# A nanobody at the surface of Immunity protein 26

The surface that this nanobody covers on Immunity protein 26, from Pseudomonadota, is assembled from helices, strands and the loops between them. Aromatic and aliphatic side chains lie there among charged ones and stretches of exposed backbone.

Target sequence: MKVKYTEGDVFIIPLEKKFAICQILFSPKGKFKKVIGFCVLFIQSDKLFRNDGVLEPINIIDMGKETKVVFTGNQNIKNGSWEIVDHVDLNEDKKKLKIFNYAGGLYDGEDEIRRIPVSEYSHYTSMEVCGFELVKNILMSI

Starting nanobody: QVQLQESGGGLVQAGGSLRLSCAASGNIFFLSTMGWYRQAPGKEREFVAAIFFDGGTNYADSVKGRFTISRDNAKNTVYLQMNSLKPEDTAVYYCASNGGYYWGQGTQVTVSS

Structure prediction before any mutation:
């Protein structure tokens, strides 16, 4: 049975001696349907989500650049390995994290806004779909 | 780190075909979107085609219907089939990954009239 999920869902990525408490920012249904975008809210020793009213994404280093969003495959959400534990509606700042460059198309979520030249690629977050090993390596380095 | 190696370029007459290959090696778990770009003398490098990890594709308007990108995940190789080539397709073609974070060295394609 495949787990259902949506934007705003809070889920857990187990790391060796700790847990990443994460939130889904991007759960598309169209051409990107096998991808999720997520942010990290906390890295902690237990997996209890404590909704204390301040849920700011942690800055992370991906490919040598700071970002607040990681794109990866949806498989560990769907099979339950990354357990969904709660839901908090996304605020406006988090909704802006769905703006990205995909192969020269500038997207807002699933909607392509315009084509951009290669010289502008560095101006935007790039949608680079990380394999699960890379995800763990990124999160372990926080 | 990832190394990208292009092959398959050369000289071809207008209307002809070529197939480019890009083999990836090294830390392949860094691989994500793979794509082809090209640069003609005196011009900016431009997007040609990209393939998403689940097989979805995107093409520049100038090559739609003539070029086809594909990938063989077992070989970590991406291909660009170029049909109905025109002199304006003449360029150095670059394989790139992760939105241009990794680049190959390029392969020359020359289309004669």
């Amino acid at each position: 049975m495949k787990v259902k999920y949506t934007e705003g869902d809070v889920f857990i990525i187990p790391l060796e001696k700790k847990f990443a408490i994460c939130q889904i920012l991007f759960s598309p249904k169209g051409k990107f349907k096998k991808v999720i975008g997520f942010c990290v809210l906390f890295i902690q020793s237990d997996k209890l989500f404590r909704n204390d009213g301040v849920l700011e994404p942690i800055n992370i280093i991906d490919m040598g650049k700071e970002t607040k969003v990681v794109f990866t495959g949806n498989q560990n959400i769907k099979n339950g390995s990354w357990e969904i534990v709660d839901h908090v509606d996304l605020n406006e700042d988090k909704k802006k994290l769905k703006i990205f460059n995909y192969a020269g198309g500038l997207y807002d979520g699933e909607d392509e806004i315009r084509r951009i030249p290669v010289s502008e690629y560095s101006h935007y977050t790039s949608m680079e779909v990380c394999g699960f090993e890379l995800v763990k390596n990124i999160l372990m380095s926080i | 780190q990832v190394q990208l190696q292009e092959s398959g370029g050369g000289l071809v007459q207008a209307g002809g075909s070529l197939r480019l290959s890009c083999a990836a090696s090294g830390n392949i778990f860094f691989l994500s979107t793979m794509g082809w770009y090209r640069q003609a003398p005196g011009k900016e490098r431009e997007f040609v085609a990209a393939i998403f990890f689940d097989g979805g594709t995107n093409y520049a308007d100038s090559v739609k219907g003539r070029f086809t990108i594909s990938r063989d995940n077992a070989k970590n190789t991406v291909y660009l089939q170029m049909n109905s080539l025109k002199p304006e397709d003449t360029a150095v073609y670059y394989c790139a990954s992760n939105g241009g974070y990794y680049w190959g060295q390029g392969t020359q394609v020359t289309v004669s009239s």

Residues are numbered sequentially along each chain, not by an antibody convention. Every structure and every effect on binding described here was computed rather than measured. Each round made substitutions in the best nanobody design so far and was compared with that design.

## 1. Asn98Thr

Asn98, in the binder's CDR3, lay against target Glu128. Replacing it with threonine was predicted to strengthen binding, and Thr98 was carried forward.

The threonine packed on target Tyr102 and Ala103, forming a backbone-to-backbone hydrogen bond with the latter. Binder Ser97 gained a hydrogen bond to target Glu128, Gly99 bonded to target Ser126, and Thr33 met target Val129, although Phe52 left target Met127. The small, branched side chain probably helped the loop settle where its backbone could pair with the target.

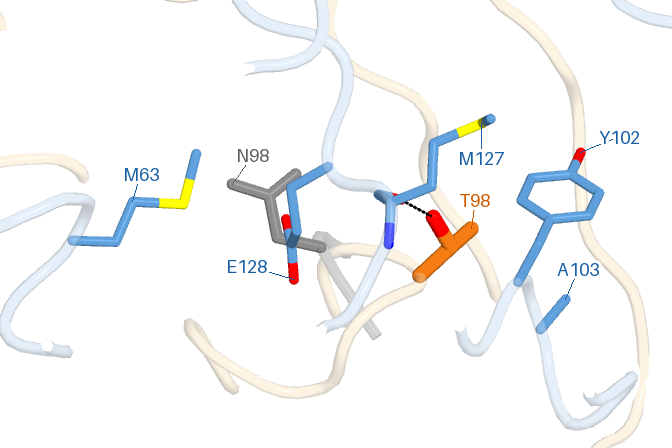
Asn98Thr near target Tyr102, Ala103 and Glu128, with the old side chain gray, the new one orange and target residues blue. These views use one predicted model apiece and draw its polar contacts as dashes; the text goes by what most predictions agree on, which may be fewer bonds.

## 2. Phe53Val + Tyr102Arg

Phe53 in CDR2 rested on target Lys34, Val35 and Val129, while the binder's own Tyr102, in CDR3, touched target Met63. The pair was predicted to be severely damaging and was dropped.

No reliable pose emerged, so new contacts could not be assigned. Both substitutions removed aromatic rings from largely nonpolar contacts, and either could have been responsible.

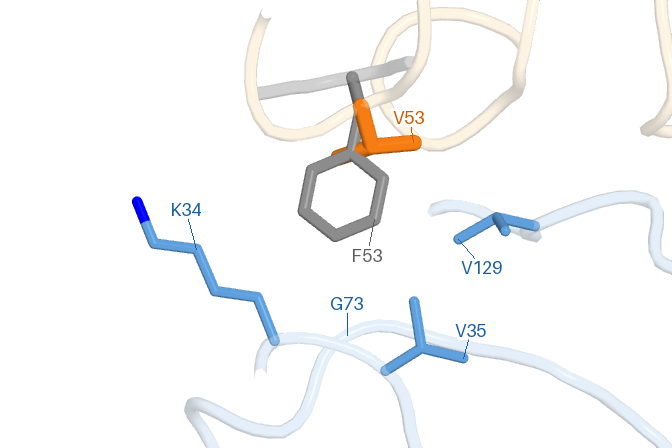
Phe53Val beside target Lys34, Val35 and Val129, with the variant laid onto the earlier design's pose.

## 3. Phe53Ile

The binder's Phe53 ring, lying on target Lys34, Val35 and Val129, was exchanged for isoleucine alone. The modelled interaction became much weaker, and phenylalanine stayed.

The complex had no dependable arrangement. Isoleucine is also hydrophobic, so this version of the binder may have relied on the ring's size or shape.

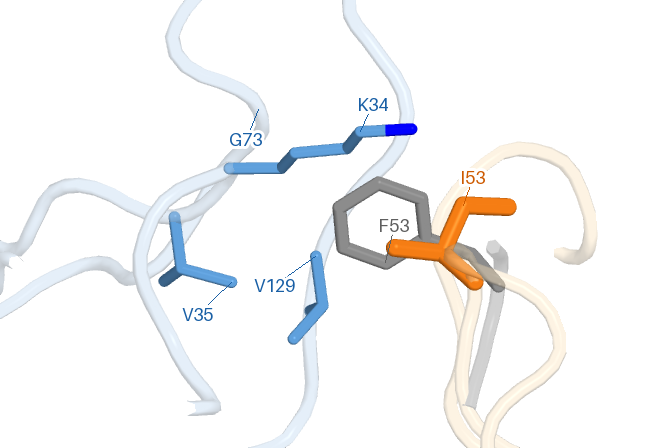
Phe53Ile superimposed on the earlier design's pose, with target Lys34, Val35 and Val129.

## 4. Leu31Ala + Phe52Glu + Ser97Asp

Leu31 in CDR1 grazed target Val129, Cys130 and Gly131. Phe52 in CDR2 packed among target Phe32, Val35, Tyr102 and Val129, and Ser97 in CDR3 hydrogen-bonded to target Glu128. Together the substitutions were predicted to weaken binding, and none was kept.

Ala31 touched target Leu134. Glu52 hydrogen-bonded to target Tyr102 but gave up the ring's packing, and neighbouring Phe53 lost target Lys34 and Val35. Asp97 lay against target Met63 and Glu128, bringing like charges together. Lost hydrophobic contact and repulsion were both plausible costs.

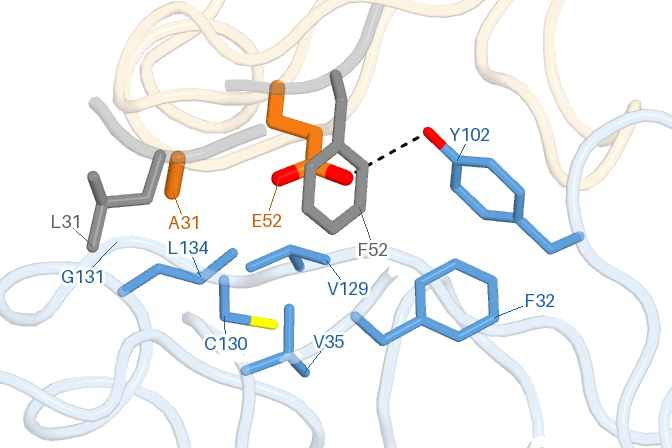
Phe52Glu and Leu31Ala, shown with target Phe32, Val35, Tyr102, Val129 and Leu134.

## 5. Phe53Ser

Serine took the place of binder Phe53, which covered target Lys34, Val35 and Val129. Predicted binding fell sharply, and the variant was set aside.

Its placement on the target was uncertain. A short, polar side chain presumably offered little to two valines and the hydrocarbon stem of a lysine.

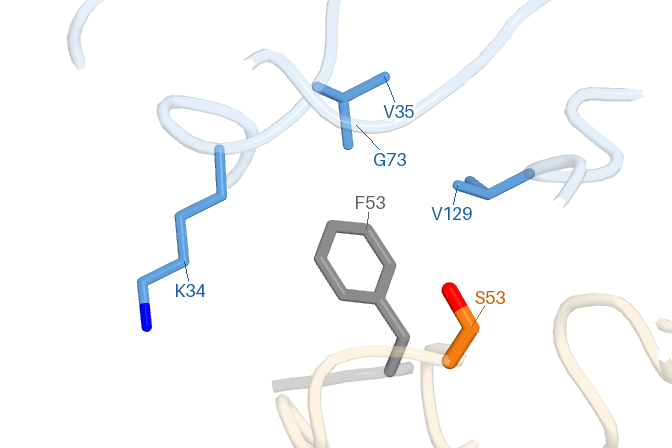
Phe53Ser and target Lys34, Val35 and Val129.

## 6. Phe30Tyr + Tyr101Arg

Phe30 in CDR1 only brushed target Gly131 and Glu133. Tyr101 in CDR3 packed on target Met63, Lys65, Ser126 and Glu128, with a backbone hydrogen bond to Glu128. The modelled interaction got weaker, so neither substitution was retained.

Tyr30 reached target Leu134. Arg101 formed a salt bridge with target Asp62 and held on to Met63 and Glu128, but not Lys65 or Ser126. Binder Thr33 also lost target Val129. The salt bridge may not have repaid the lost packing here, though the two substitutions could not be judged separately.

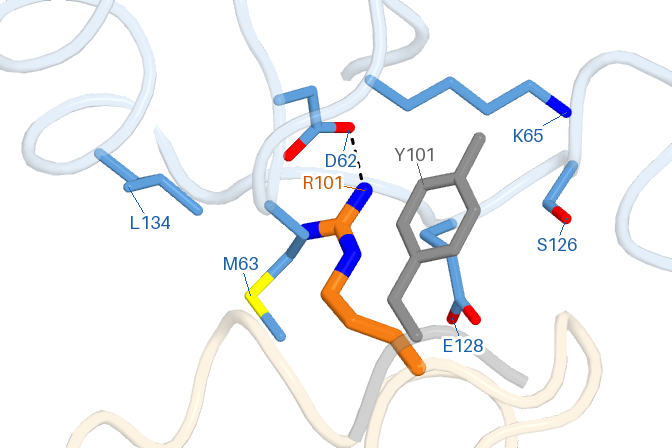
Tyr101Arg among target Asp62, Met63, Lys65, Ser126 and Glu128.

## 7. Phe30Tyr + Phe53Ile

This round altered binder Phe30, at the fringe of target Gly131 and Glu133, and Phe53, on target Lys34, Val35 and Val129. The combination was predicted to weaken binding greatly and was discarded.

As with Phe53Ile alone, no trustworthy pose was found. Tyr30 did not compensate for losing the ring at position 53.

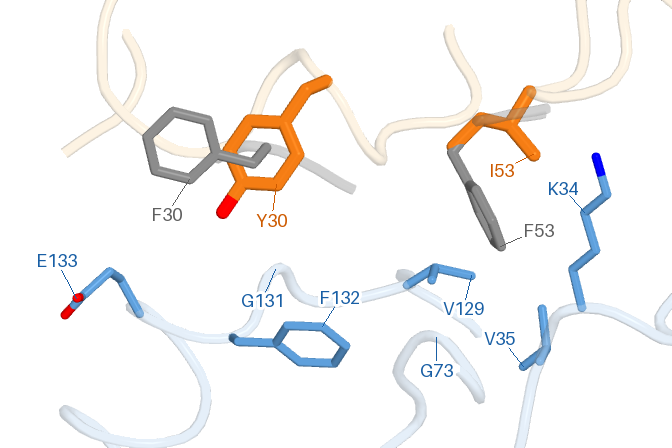
Phe53Ile and Phe30Tyr, with target Lys34, Val35, Val129, Gly131 and Glu133.

## 8. Phe30Tyr + Asn58Thr

Binder Phe30 had only glancing contact with target Gly131 and Glu133, and Asn58 in CDR2 had no consistent partner. This pair was predicted to be advantageous and became part of the best design so far.

Tyr30 now packed on target Met63 and Glu128, while Thr58 lightly touched target Lys31 and Tyr102. Binder Phe52 regained target Met127, and Tyr101 lost its backbone bond to target Glu128. Fuller packing may have explained the gain, but Tyr30 had also appeared in weaker variants and could not be credited alone.

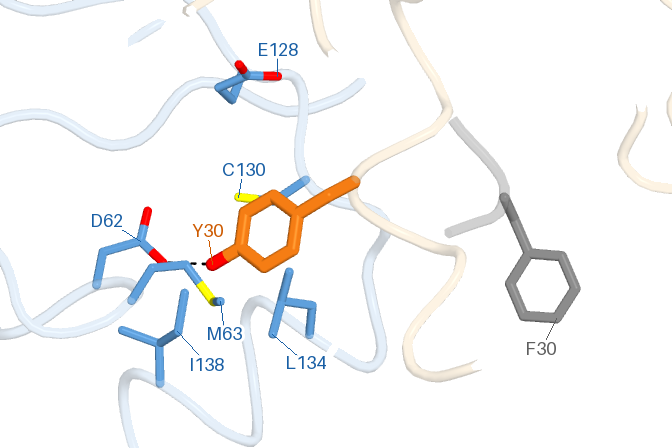
Phe30Tyr near target Met63 and Glu128, with the old binder laid onto the new pose.

## 9. Phe53Ile + Thr57Pro

In CDR2, Phe53 still sat on target Lys34, Val35 and Val129, and Thr57 made no lasting target contact. With isoleucine and proline in their places, the modelled interaction got stronger. Both were carried forward.

Ile53 touched the same target residues as the ring had, and Pro57 stayed clear of the target, so the contacts did not explain the gain. Proline restricts the backbone and may have shaped the loop to suit isoleucine. Thr58, absent from the earlier Ile53 variants, could also have contributed.

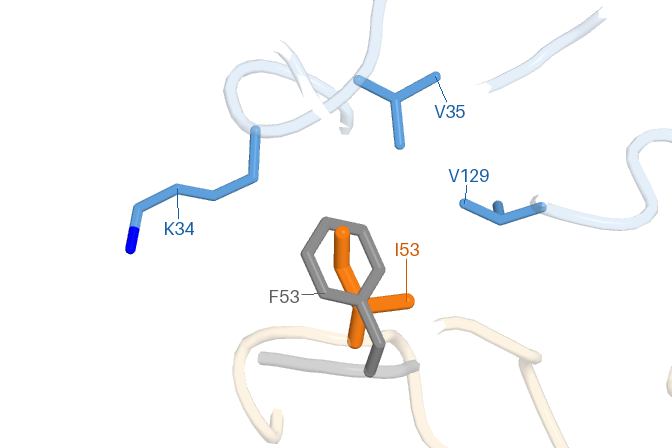
Phe53Ile against target Lys34, Val35 and Val129.

## 10. Ser32Gly + Gly100Phe

Ser32 in CDR1 skimmed target Val129, and Gly100 in CDR3 skimmed target Tyr121 and Glu128. A large loss of binding was predicted, and the pair was rejected.

Gly32 made a backbone-to-backbone hydrogen bond with target Val129, and Phe100 packed on target Tyr121. However, binder Thr98 lost both its packing and its backbone bond with target Ala103. Moving a glycine from one loop to another may have disturbed how the loops sat together.

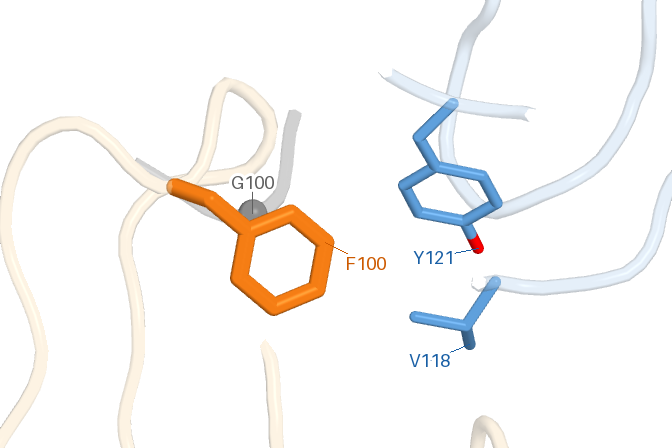
Gly100Phe beside target Val118 and Tyr121.

## 11. Thr98Ile + Tyr101Asp

Binder Thr98 packed on target Tyr102 and Ala103 and paired with the Ala103 backbone. Tyr101 covered target Met63, Lys65, Ser126 and Glu128. The substitutions were predicted to be highly damaging and went no further.

Ile98 kept the packing without the hydrogen bond. Asp101 formed a salt bridge with target Lys65, but sat close to the like charge of Glu128 and lost Met63. Binder Phe47, Phe52 and Ile53 also shed contacts. Repulsion and a shifted CDR3 probably outweighed the new ion pair.

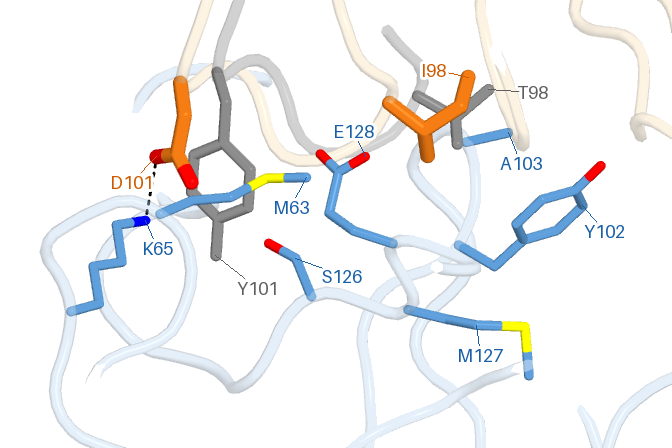
Thr98Ile and Tyr101Asp, with target Lys65, Tyr102, Ala103 and Glu128.

## 12. Thr98Phe

Binder Thr98, packed against target Tyr102 and backbone-bonded to Ala103, was changed to phenylalanine. The modelled interaction weakened markedly, and threonine remained.

Phe98 touched both residues, but its backbone bonded to target Glu128 instead. Binder Phe52 lost target Met127 and its backbone bond to target Tyr102, while Ile53 lost target Lys34. The bulky ring seemed to unsettle the neighbouring CDR2 contacts.

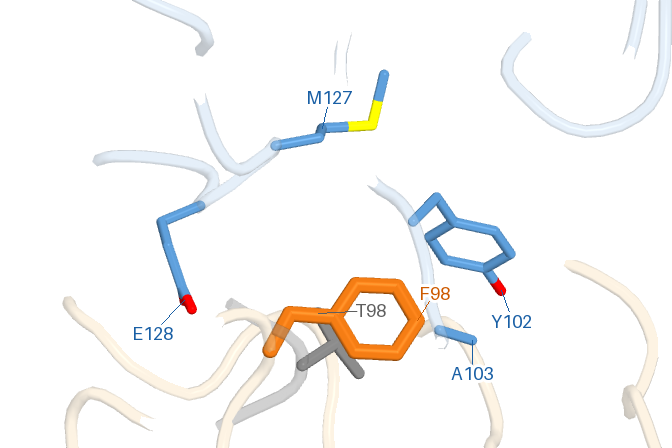
Thr98Phe near target Tyr102, Ala103, Met127 and Glu128.

## 13. Leu31Tyr + Ser32Gly

In CDR1, Leu31 had no regular target contact at this stage, and Ser32 just reached target Val129. Changing both was predicted to weaken binding, and neither was adopted.

Tyr31 only grazed target Val129, and Gly32 had no stable partner. Binder Gly99 gained a backbone bond to target Ser126, but Phe52 lost target Met127 and Ile53 lost target Val35. Both Gly32 variants had fared worse, hinting that flexibility here was costly, although that substitution was never tested alone.

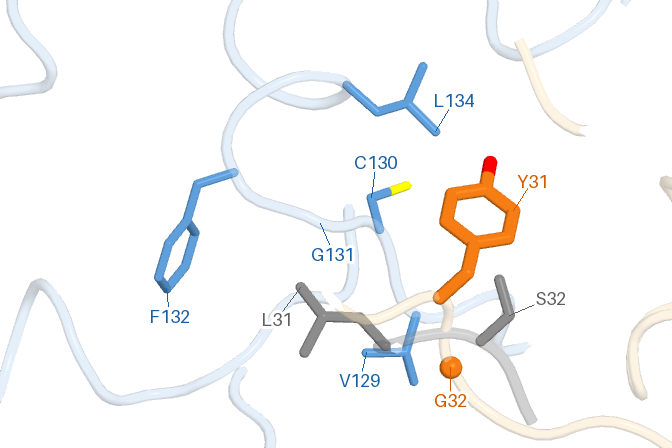
Leu31Tyr and Ser32Gly alongside target Val129, Cys130 and Gly131.

## 14. Ile53Phe + Thr98Asp

Binder Ile53 lay on target Lys34, Val35 and Val129, while Thr98 engaged target Tyr102 and Ala103. Predicted binding dropped steeply, leaving the best design so far unchanged.

The restored Phe53 kept the same partners. Asp98 left target Tyr102 and Ala103 for Glu128, and binder Gly99 lost its backbone bond to that glutamate. An acid beside an acid made Asp98 the likelier cause.

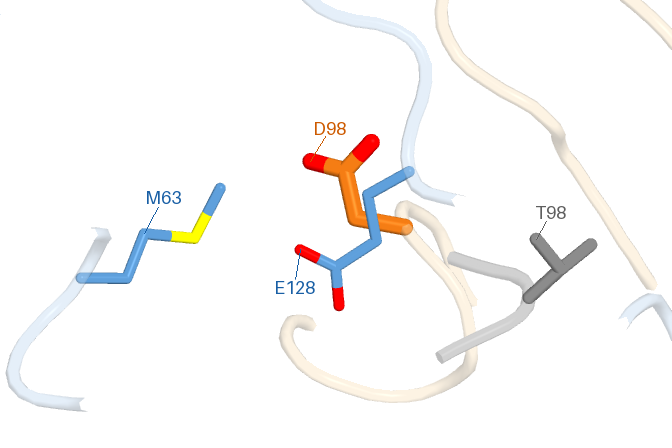
Thr98Asp with target Met63 and Glu128, the old binder laid onto the new pose.

## 15. Phe52Met + Ile53Val

Binder Phe52 packed on target Phe32, Val35, Tyr102 and Met127 and made a backbone bond to Tyr102. Ile53 touched target Lys34, Val35 and Val129. The modelled interaction was weaker with the replacements, which were not kept.

Met52 retained target Phe32, Val35 and Tyr102, but lost Met127 and the hydrogen bond. Val53 made no persistent contact. Hydrophobic character alone appeared insufficient, with valine probably too short to span the patch.

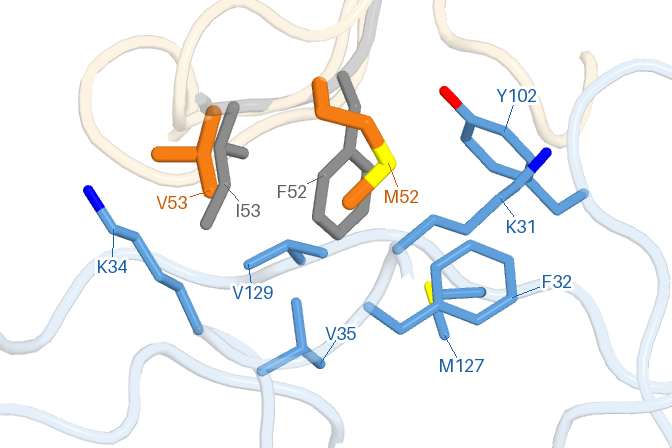
Phe52Met and Ile53Val facing target Phe32, Lys34, Val35, Tyr102, Met127 and Val129.

## 16. Ile28Thr + Gly100Phe + Tyr101Arg

Ile28 in CDR1 had no settled contact. In CDR3, Gly100 brushed target Tyr121 and Glu128, and Tyr101 packed on target Met63, Lys65, Ser126 and Glu128. These substitutions were predicted to strengthen binding, and all were kept.

Thr28 lightly touched target Gly131, Glu133 and Leu134. Phe100 packed on target Val118 and Tyr121. Arg101 bridged target Asp62 and Glu128 and lay against Met63 and Leu134, and both new CDR3 residues made backbone bonds to Glu128. Binder Thr33, Thr58 and Ser97 gained contacts, while Tyr37, Phe47 and Phe52 lost some.

A ring on a nonpolar patch and a cation between acids plausibly drove the gain. Yet each had appeared in a weaker variant, so any benefit seemed to depend on the accompanying residues.

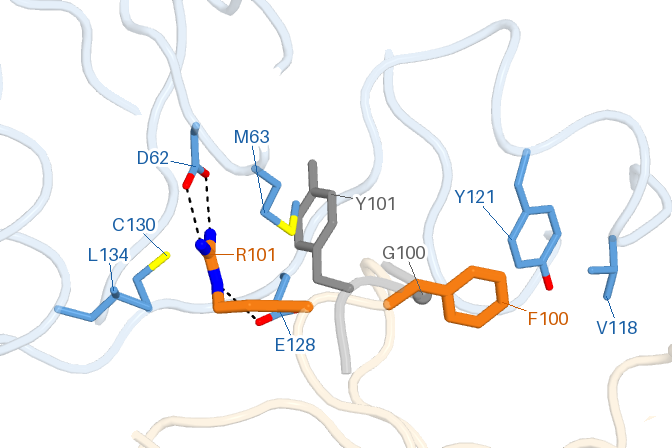
Tyr101Arg and Gly100Phe with target Asp62, Met63, Val118, Tyr121 and Glu128, the old binder laid onto the new pose.

## What the predictions favor

The round 16 design was the best overall, with a confidently modelled interface and predicted binding far stronger than at the start. It carried Ile28Thr + Phe30Tyr + Phe53Ile + Thr57Pro + Asn58Thr + Asn98Thr + Gly100Phe + Tyr101Arg.

Final nanobody: QVQLQESGGGLVQAGGSLRLSCAASGNTFYLSTMGWYRQAPGKEREFVAAIFIDGGPTYADSVKGRFTISRDNAKNTVYLQMNSLKPEDTAVYYCASTGFRYWGQGTQVTVSS

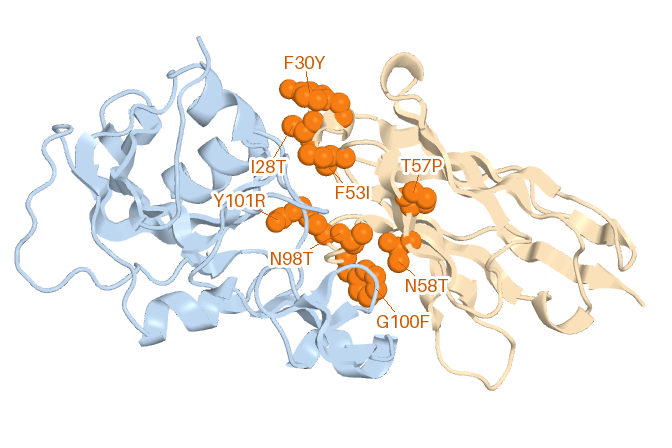
The whole final complex, with the target pale blue, the binder pale orange and side chains that differ from the start as orange spheres.

The predictions favored hydrophobic cover from CDR2. Phenylalanine at binder position 52 suited target Phe32, Val35 and Tyr102, and a sizeable nonpolar side chain at 53 suited target Lys34, Val35 and Val129. Isoleucine served there only in designs that also had Pro57 and Thr58. Binder Phe100 and framework Tyr37 covered target Val118 and Tyr121, while framework Phe47 met target Ala103.

Around target Glu128, the models favored hydrogen-bond donors and positive charge: binder Ser97, the backbone of residues 99 to 101, and Arg101, which also reached target Asp62. Compact threonine was preferred at binder position 98, finally packing on target Tyr102 and bonding to the Met127 backbone.

The predictions argued against bulk at binder position 98, short side chains at 53 and, with less certainty because they came only in combinations, glycine at 32, replacements for Phe52, and acids at 97, 98 or 101 near target Glu128.